# Mutating a nanobody against Nitrosomonas sulfide:quinone oxidoreductase

Target, sulfide:quinone oxidoreductase from Nitrosomonas: MSIVTTKLDEKLFITGQISVDDLAEIATAGYQSIICNRPDHEEGETQPTSLELEKAARILGINFIYLPIEVGPVSTRKIESFNKLLTELPGPILAFCNTGNRARALYELN

Starting nanobody, numbered sequentially along the chain: QVQLQESGGGLVMTGGSLRLSCAVSGRTSSVYSVAWFRQAPGKEREFVSGMFWRDGSTYSADSVKDRFTISRDKTKNTVYLQMNSLKPEDTAVYYCAANDFSSRALFGDSILYDYWGQGTQVTVSS

This is the structural model for those sequences.
């Protein structure tokens, strides 16, 4: 299935929850880095764990970062960490949570 | 939030061993990676060894991977660096550092660590 991404910046794109099966498409599209903003175990058995996704991303040569953002107010420290990652990671960067809205909020609070 | 306290440094002869400790306190649920860095006189701070909190996996710089081992005692919130077969070039101040995200690609990048200890001196004499 093709994933739907939204471009926020020259380097940053966002999407909703991805699966292991999406990673081949993500690699083919040229993404160099993925940021996982969705905490593990937010949705029972249907949510892939960040470790499963990271292992698969590594096989495909994609950097994977787990920076979990809980639903609700976002701490200044999490915003700072996200900004450091955007600077240091090779792009294009794909950030995701359940719907993409938390990743969008991190960027916009910048 | 998170406080780090190193201990276990000291003077040791070439070929000897030391075990460094890093006690992690405060909001420890915010810690996703812990790493050891070192800084020798006149040199830049460099990555030594680190631990990925989610699965307990570890990584070490090539220069030490056969001699240094990082480990963790979850019951004490303490990370250890076992240093064996020490050489004069291992002389440095050793720092423990922590951050609030997990990334294997950036594990050795000191700029991404927000919490630092005060350091402990290790001196290896011939």

All structures and binding effects described here were computed, and none was measured.

## 1. R54M

In CDR2 of the nanobody, R54 formed a salt bridge with target E54, hydrogen-bonded to target S50 and lay against target Y66. R54M ranked lower than the starting design, which remained the reference. The variant had no reliable binding pose. Methionine is long and flexible but uncharged, so losing arginine's polar contacts was the likely cost.

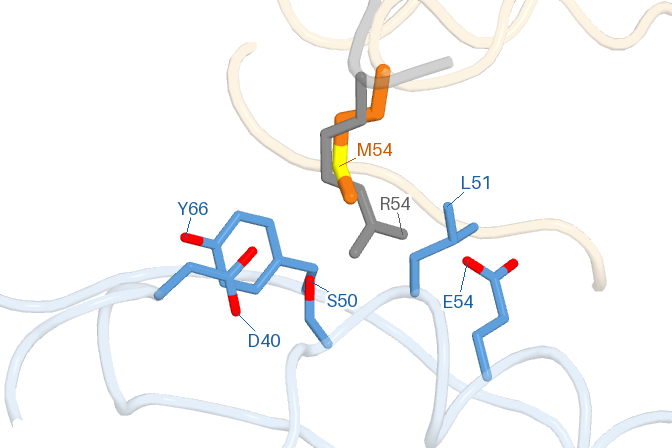
R54M near target S50, E54 and Y66, with the old side chain in gray, the new one in orange and target residues in blue. Throughout, dashed lines are the polar contacts of just the one model drawn; some don't hold up in repeat predictions, and the text doesn't count them.

## 2. R54K + Y59F

This variant replaced the same arginine with lysine and removed the hydroxyl from nanobody Y59, which had no consistent target contact. The pair was predicted to be deleterious, and the pose was again uncertain. Lysine keeps the charge but is shorter and lacks arginine's broad hydrogen-bonding group. That may have mattered, although Y59F could also have contributed.

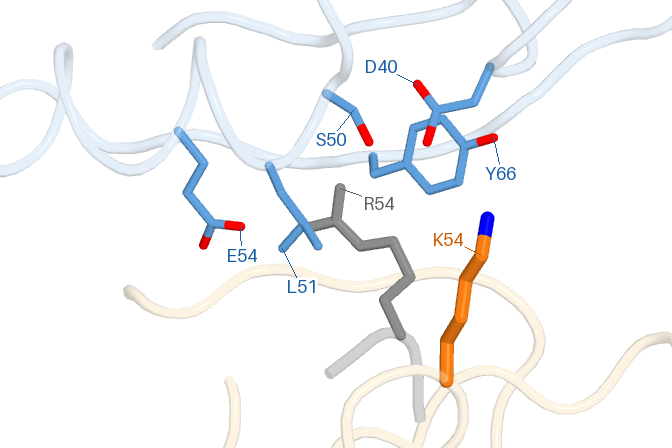
R54K laid onto the reference pose, near target S50, E54 and Y66.

## 3. R54D + D100N + L112R

Alongside R54, two CDR3 residues changed. D100 had paired with target K78, hydrogen-bonded to S81 and touched R77, while L112 had rested on target K84. The variant was inferior by the score and could not be placed with confidence. Each mutation was electrostatically suspect: R54D put an acid near target E54, D100N removed the charge facing K78, and L112R brought a positive charge toward K84.

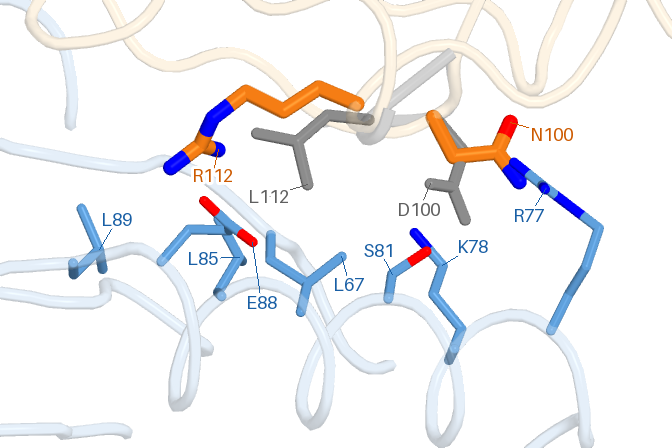
D100N and L112R laid onto the reference pose, near target K78, S81, L85 and E88.

## 4. Y32D

The nanobody's CDR1 tyrosine lay against target Y66 and P68. Y32D was predicted to be neutral and was not kept. The aspartate only grazed Y66, but CDR3 adjusted: S103 hydrogen-bonded to the target F64 backbone, L106 reached target I65, and R104 traded its salt bridge with target E54 for a backbone hydrogen bond. These contacts may have offset the missing ring.

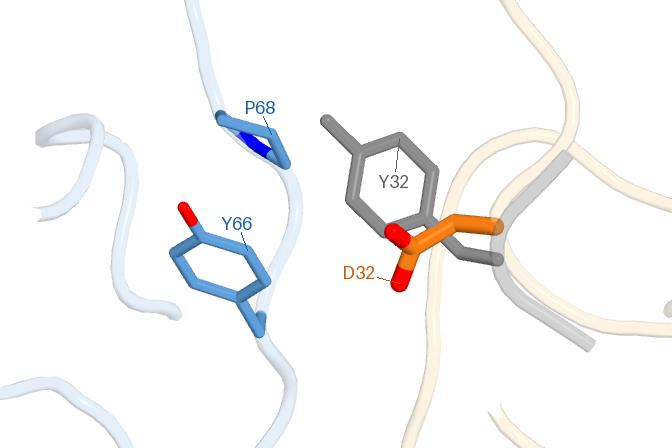
Y32D beside target Y66 and P68.

## 5. Y32I + R54G

Both nanobody residues that leaned on target Y66 changed together. The result ranked lower, with no dependable pose. Glycine leaves no side chain to reach target S50 or E54. Since position 32 had tolerated aspartate, R54G was the likelier cause, though isoleucine was never tested alone.

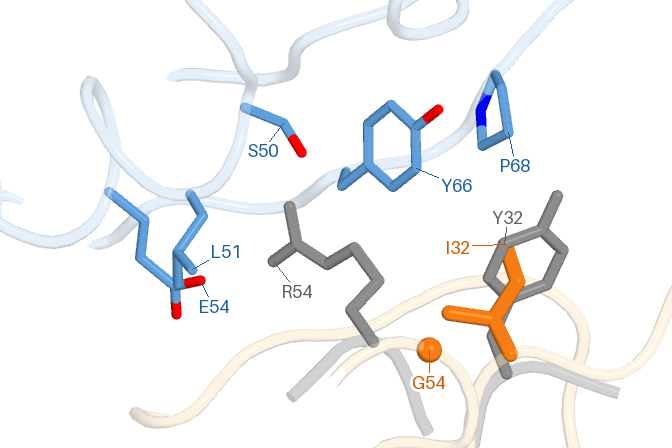
R54G and Y32I near target S50, E54, Y66 and P68.

## 6. L112M

L112 in CDR3 touched only K84 on a target helix. Methionine there was predicted to be beneficial, and the variant became the reference. M112 kept that contact and extended to target L85 and E88. Its longer, unbranched side chain probably fitted better along the helix, covering the leucine and the nonpolar stems of the charged residues.

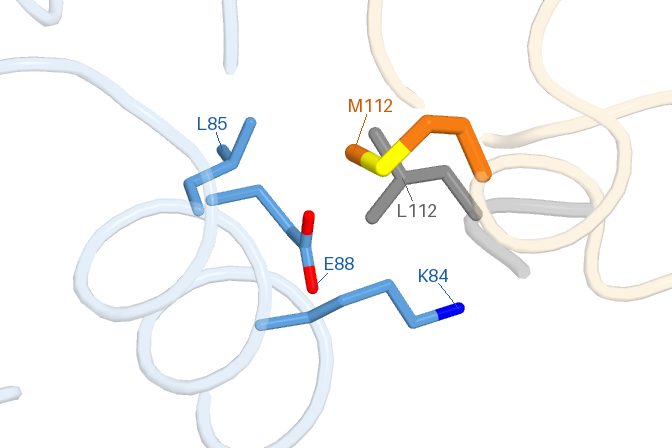
L112M against target K84, L85 and E88.

## 7. D100E + L106I

Nanobody D100 held target K78 through a salt bridge and a backbone hydrogen bond, and also bonded to S81. L106 sat against target E88 and L89. Mutating both ranked far lower. E100 retained only the salt bridge, and I106 merely brushed target L85 and E88. Two chemically conservative swaps had apparently spoiled the fit, one by adding length and the other by moving a branch toward the backbone.

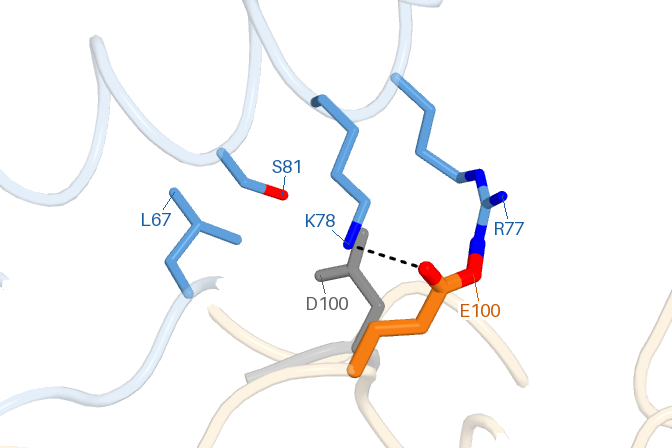
D100E near target R77, K78 and S81.

## 8. D109R + I111R

In CDR3, D109 sat near the like charge of target E88, and I111 made a backbone hydrogen bond to target K84. The double mutant was superior by the score and was carried forward. Both arginines formed salt bridges with E88, and R111 also packed against it while keeping the backbone bond. Turning repulsion into attraction plausibly explained the gain, though neither mutation was isolated.

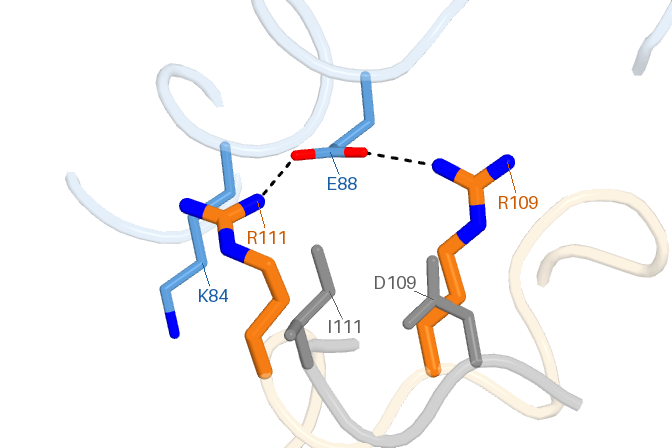
I111R and D109R beside target K84 and E88.

## 9. T28G + D100E

Nanobody T28 made no lasting target contact, whereas D100 now bridged target R77 and K78 and bonded to S81. This pair was predicted to be harmless but no improvement, so the reference stood. E100 made only glancing contacts, while nanobody D114 picked up a hydrogen bond to S81, perhaps compensating. That cast suspicion on L106I in variant 7, although the backgrounds differed.

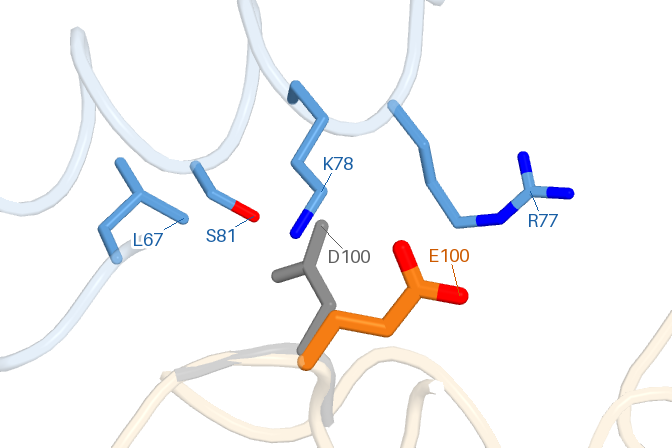
D100E with target L67, R77, K78 and S81.

## 10. W53A + D100E + G108A

D100, still engaging target R77, K78 and S81, changed along with nanobody W53 and G108, neither of which touched the target consistently. The combination ranked higher and became the reference. E100 held only K78, D114 again bonded to S81, and nanobody F101 lost a contact with target I65. Neither alanine made steady contact, so the interface did not explain the gain; an effect on loop shape was one possibility.

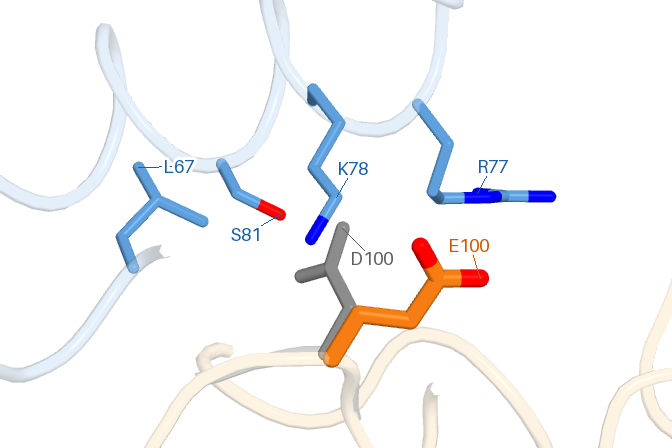
D100E alongside target R77, K78 and S81.

## 11. R54L

In this reference, nanobody R54 bonded to target S50 and E54 and packed against L51 and Y66. R54L was predicted to be harmful. Leucine retained only the Y66 contact, and F101 regained target I65. As with methionine, a nonpolar side chain seemed unable to replace arginine's polar interactions.

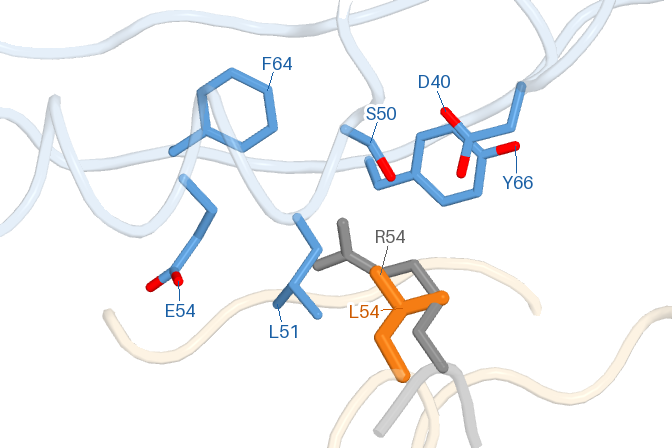
R54L near target S50, L51, E54 and Y66.

## 12. F107L + R111Y

Nanobody F107 had no stable target contact, while R111 paired with target E88 and bonded through its backbone to K84. The variant was predicted to be helpful and replaced the reference. Y111 kept the backbone bond, lay against E88 and hydrogen-bonded to it. Nanobody Y115 gained a hydrogen bond to target R77, and E100 lost its salt bridge to K78. With R109 already offering a positive charge, a neutral ring may have sufficed, but L107 could have acted indirectly despite making no steady contact.

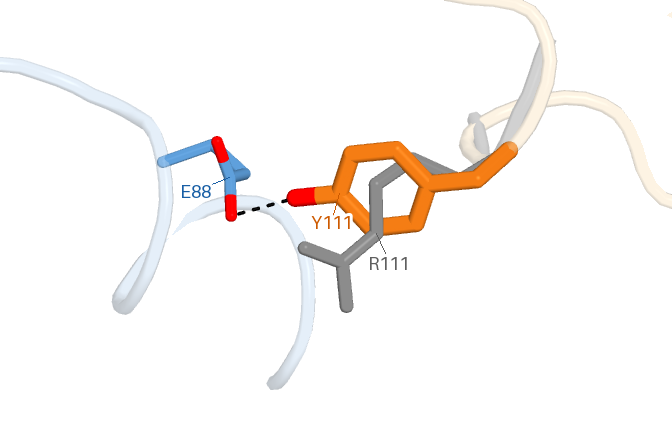
R111Y beside target E88.

## 13. N99L + Y111R

Here Y111 on target E88 and K84 reverted to arginine, and N99, which lacked a regular target contact, became leucine. The variant ranked about level and was set aside. R111 restored the E88 salt bridge but lost the backbone bond to K84. Elsewhere F101 gained target I65, while R104 lost its salt bridge to E54, L106 left E88 and M112 left L85. Either residue seemed workable at 111, leaving the source of variant 12's gain unsettled.

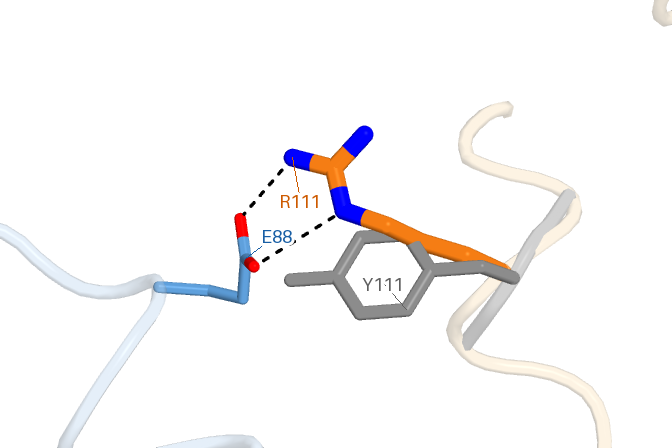
Y111R beside target E88.

## 14. S103N + Y115K

Nanobody S103 nestled against target I65, and Y115 lay on target R77 and hydrogen-bonded to it. These mutations were predicted to be strongly deleterious, and no trustworthy pose emerged. Asparagine may have crowded the target strand, while lysine replaced a bonding ring with a charge likely to repel R77. Either could have been responsible.

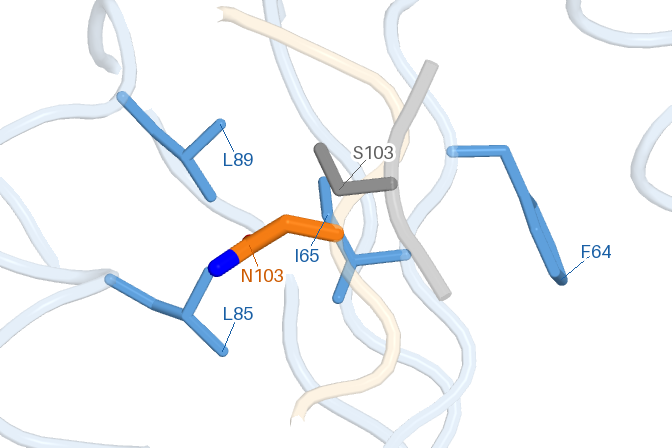
S103N laid onto the reference pose, near target F64, I65, L85 and L89.

## 15. S102G

S102 in CDR3 made a backbone-to-backbone hydrogen bond with Y66 on a target strand. S102G ranked far lower and left the pose unresolved. Glycine can form the same bond, so the lost side chain probably mattered indirectly: a more flexible loop may no longer have held its backbone in position.

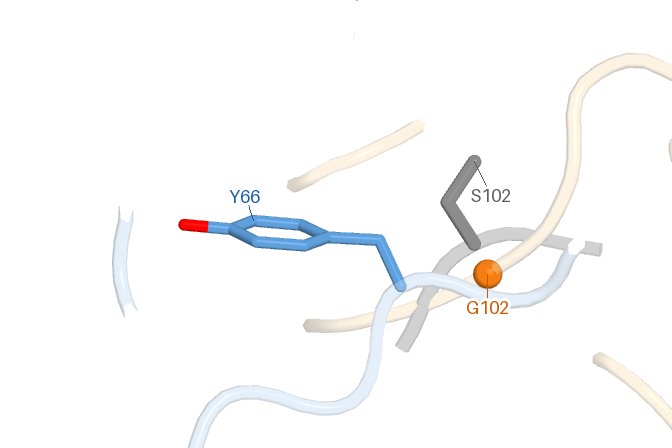
S102G next to target Y66.

## 16. S103K

The serine against target I65 was changed on its own. S103K was far inferior by the score, with no convincing placement on the target. A long, charged side chain probably could not fit against this nonpolar part of the strand. Together with variant 14, this suggested that position 103 had little room.

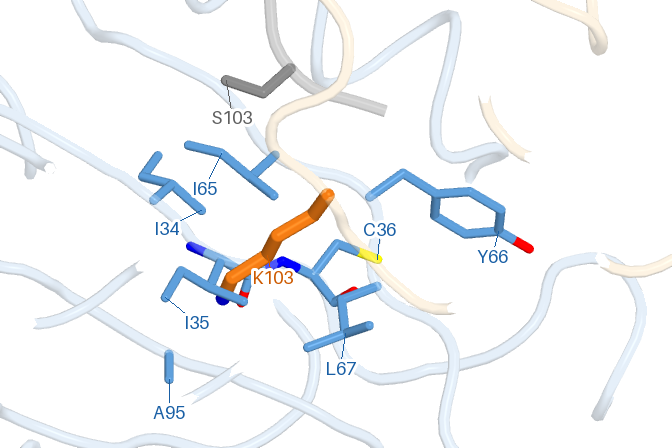
S103K laid onto the reference pose, near target I35, I65, Y66 and L67.

## 17. S102Q + Y111Q

Glutamine replaced both nanobody S102, paired with the target Y66 backbone, and Y111, which engaged target K84 and E88. The variant was predicted to be very harmful. Both backbone bonds survived, and Q111 still bonded to E88 but no longer packed on it. Q102 hydrogen-bonded to target E54, while nanobody R54 and R104 both lost their salt bridges to that glutamate, R54 turning to target D40. F101 also lost target S81 and gained I65. The new bond may have displaced better interactions, though the lost ring could share the blame.

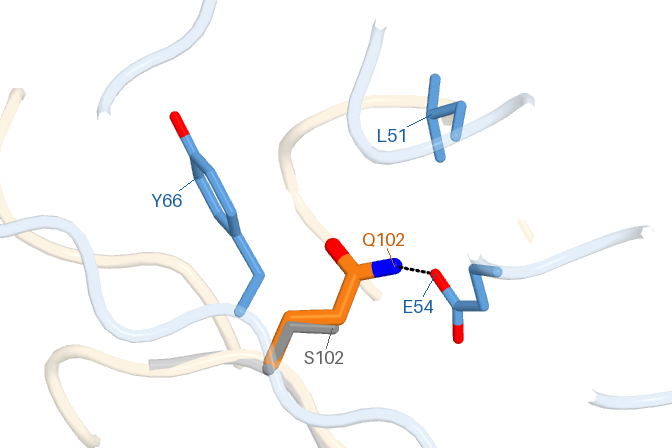
S102Q near target L51, E54 and Y66.

## What the predictions favor

The best design was variant 12, carrying W53A + D100E + F107L + G108A + D109R + I111Y + L112M. It ranked far higher than the start and had a confidently predicted interface.

Final nanobody: QVQLQESGGGLVMTGGSLRLSCAVSGRTSSVYSVAWFRQAPGKEREFVSGMFARDGSTYSADSVKDRFTISRDKTKNTVYLQMNSLKPEDTAVYYCAANEFSSRALLARSYMYDYWGQGTQVTVSS

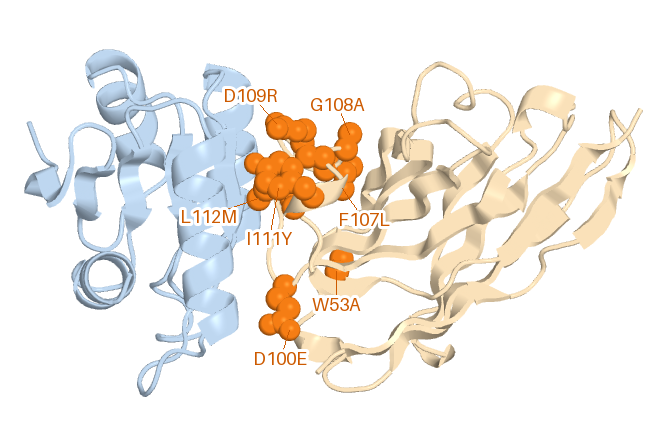
The final complex, with the target in pale blue, the nanobody in pale orange and side chains that differ from the start as orange spheres.

Around target E54, the predictions favored arginine at nanobody position 54, where every variant with a replacement ranked lower, with R104 as a further partner. Along the target strand at I65 and Y66, they favored small serines at 102 and 103. Nanobody F101 covered target L67, S81 and L85, although it was never varied.

On the target helix, the preferred designs had methionine at 112 across K84, L85 and E88, and leucine at 106 against E88 and L89. They met E88 with arginine at 109 and tyrosine or arginine at 111, and the basic R77 and K84 with D114, supported by Y115 on R77. Nanobody positions 32 and 100 appeared more forgiving.

The modelled results argue against glycine at 102, bulk at 103, like charges facing target E54, R77, K84 or E88, and new hydrogen bonds that come at the expense of the E54 salt bridges.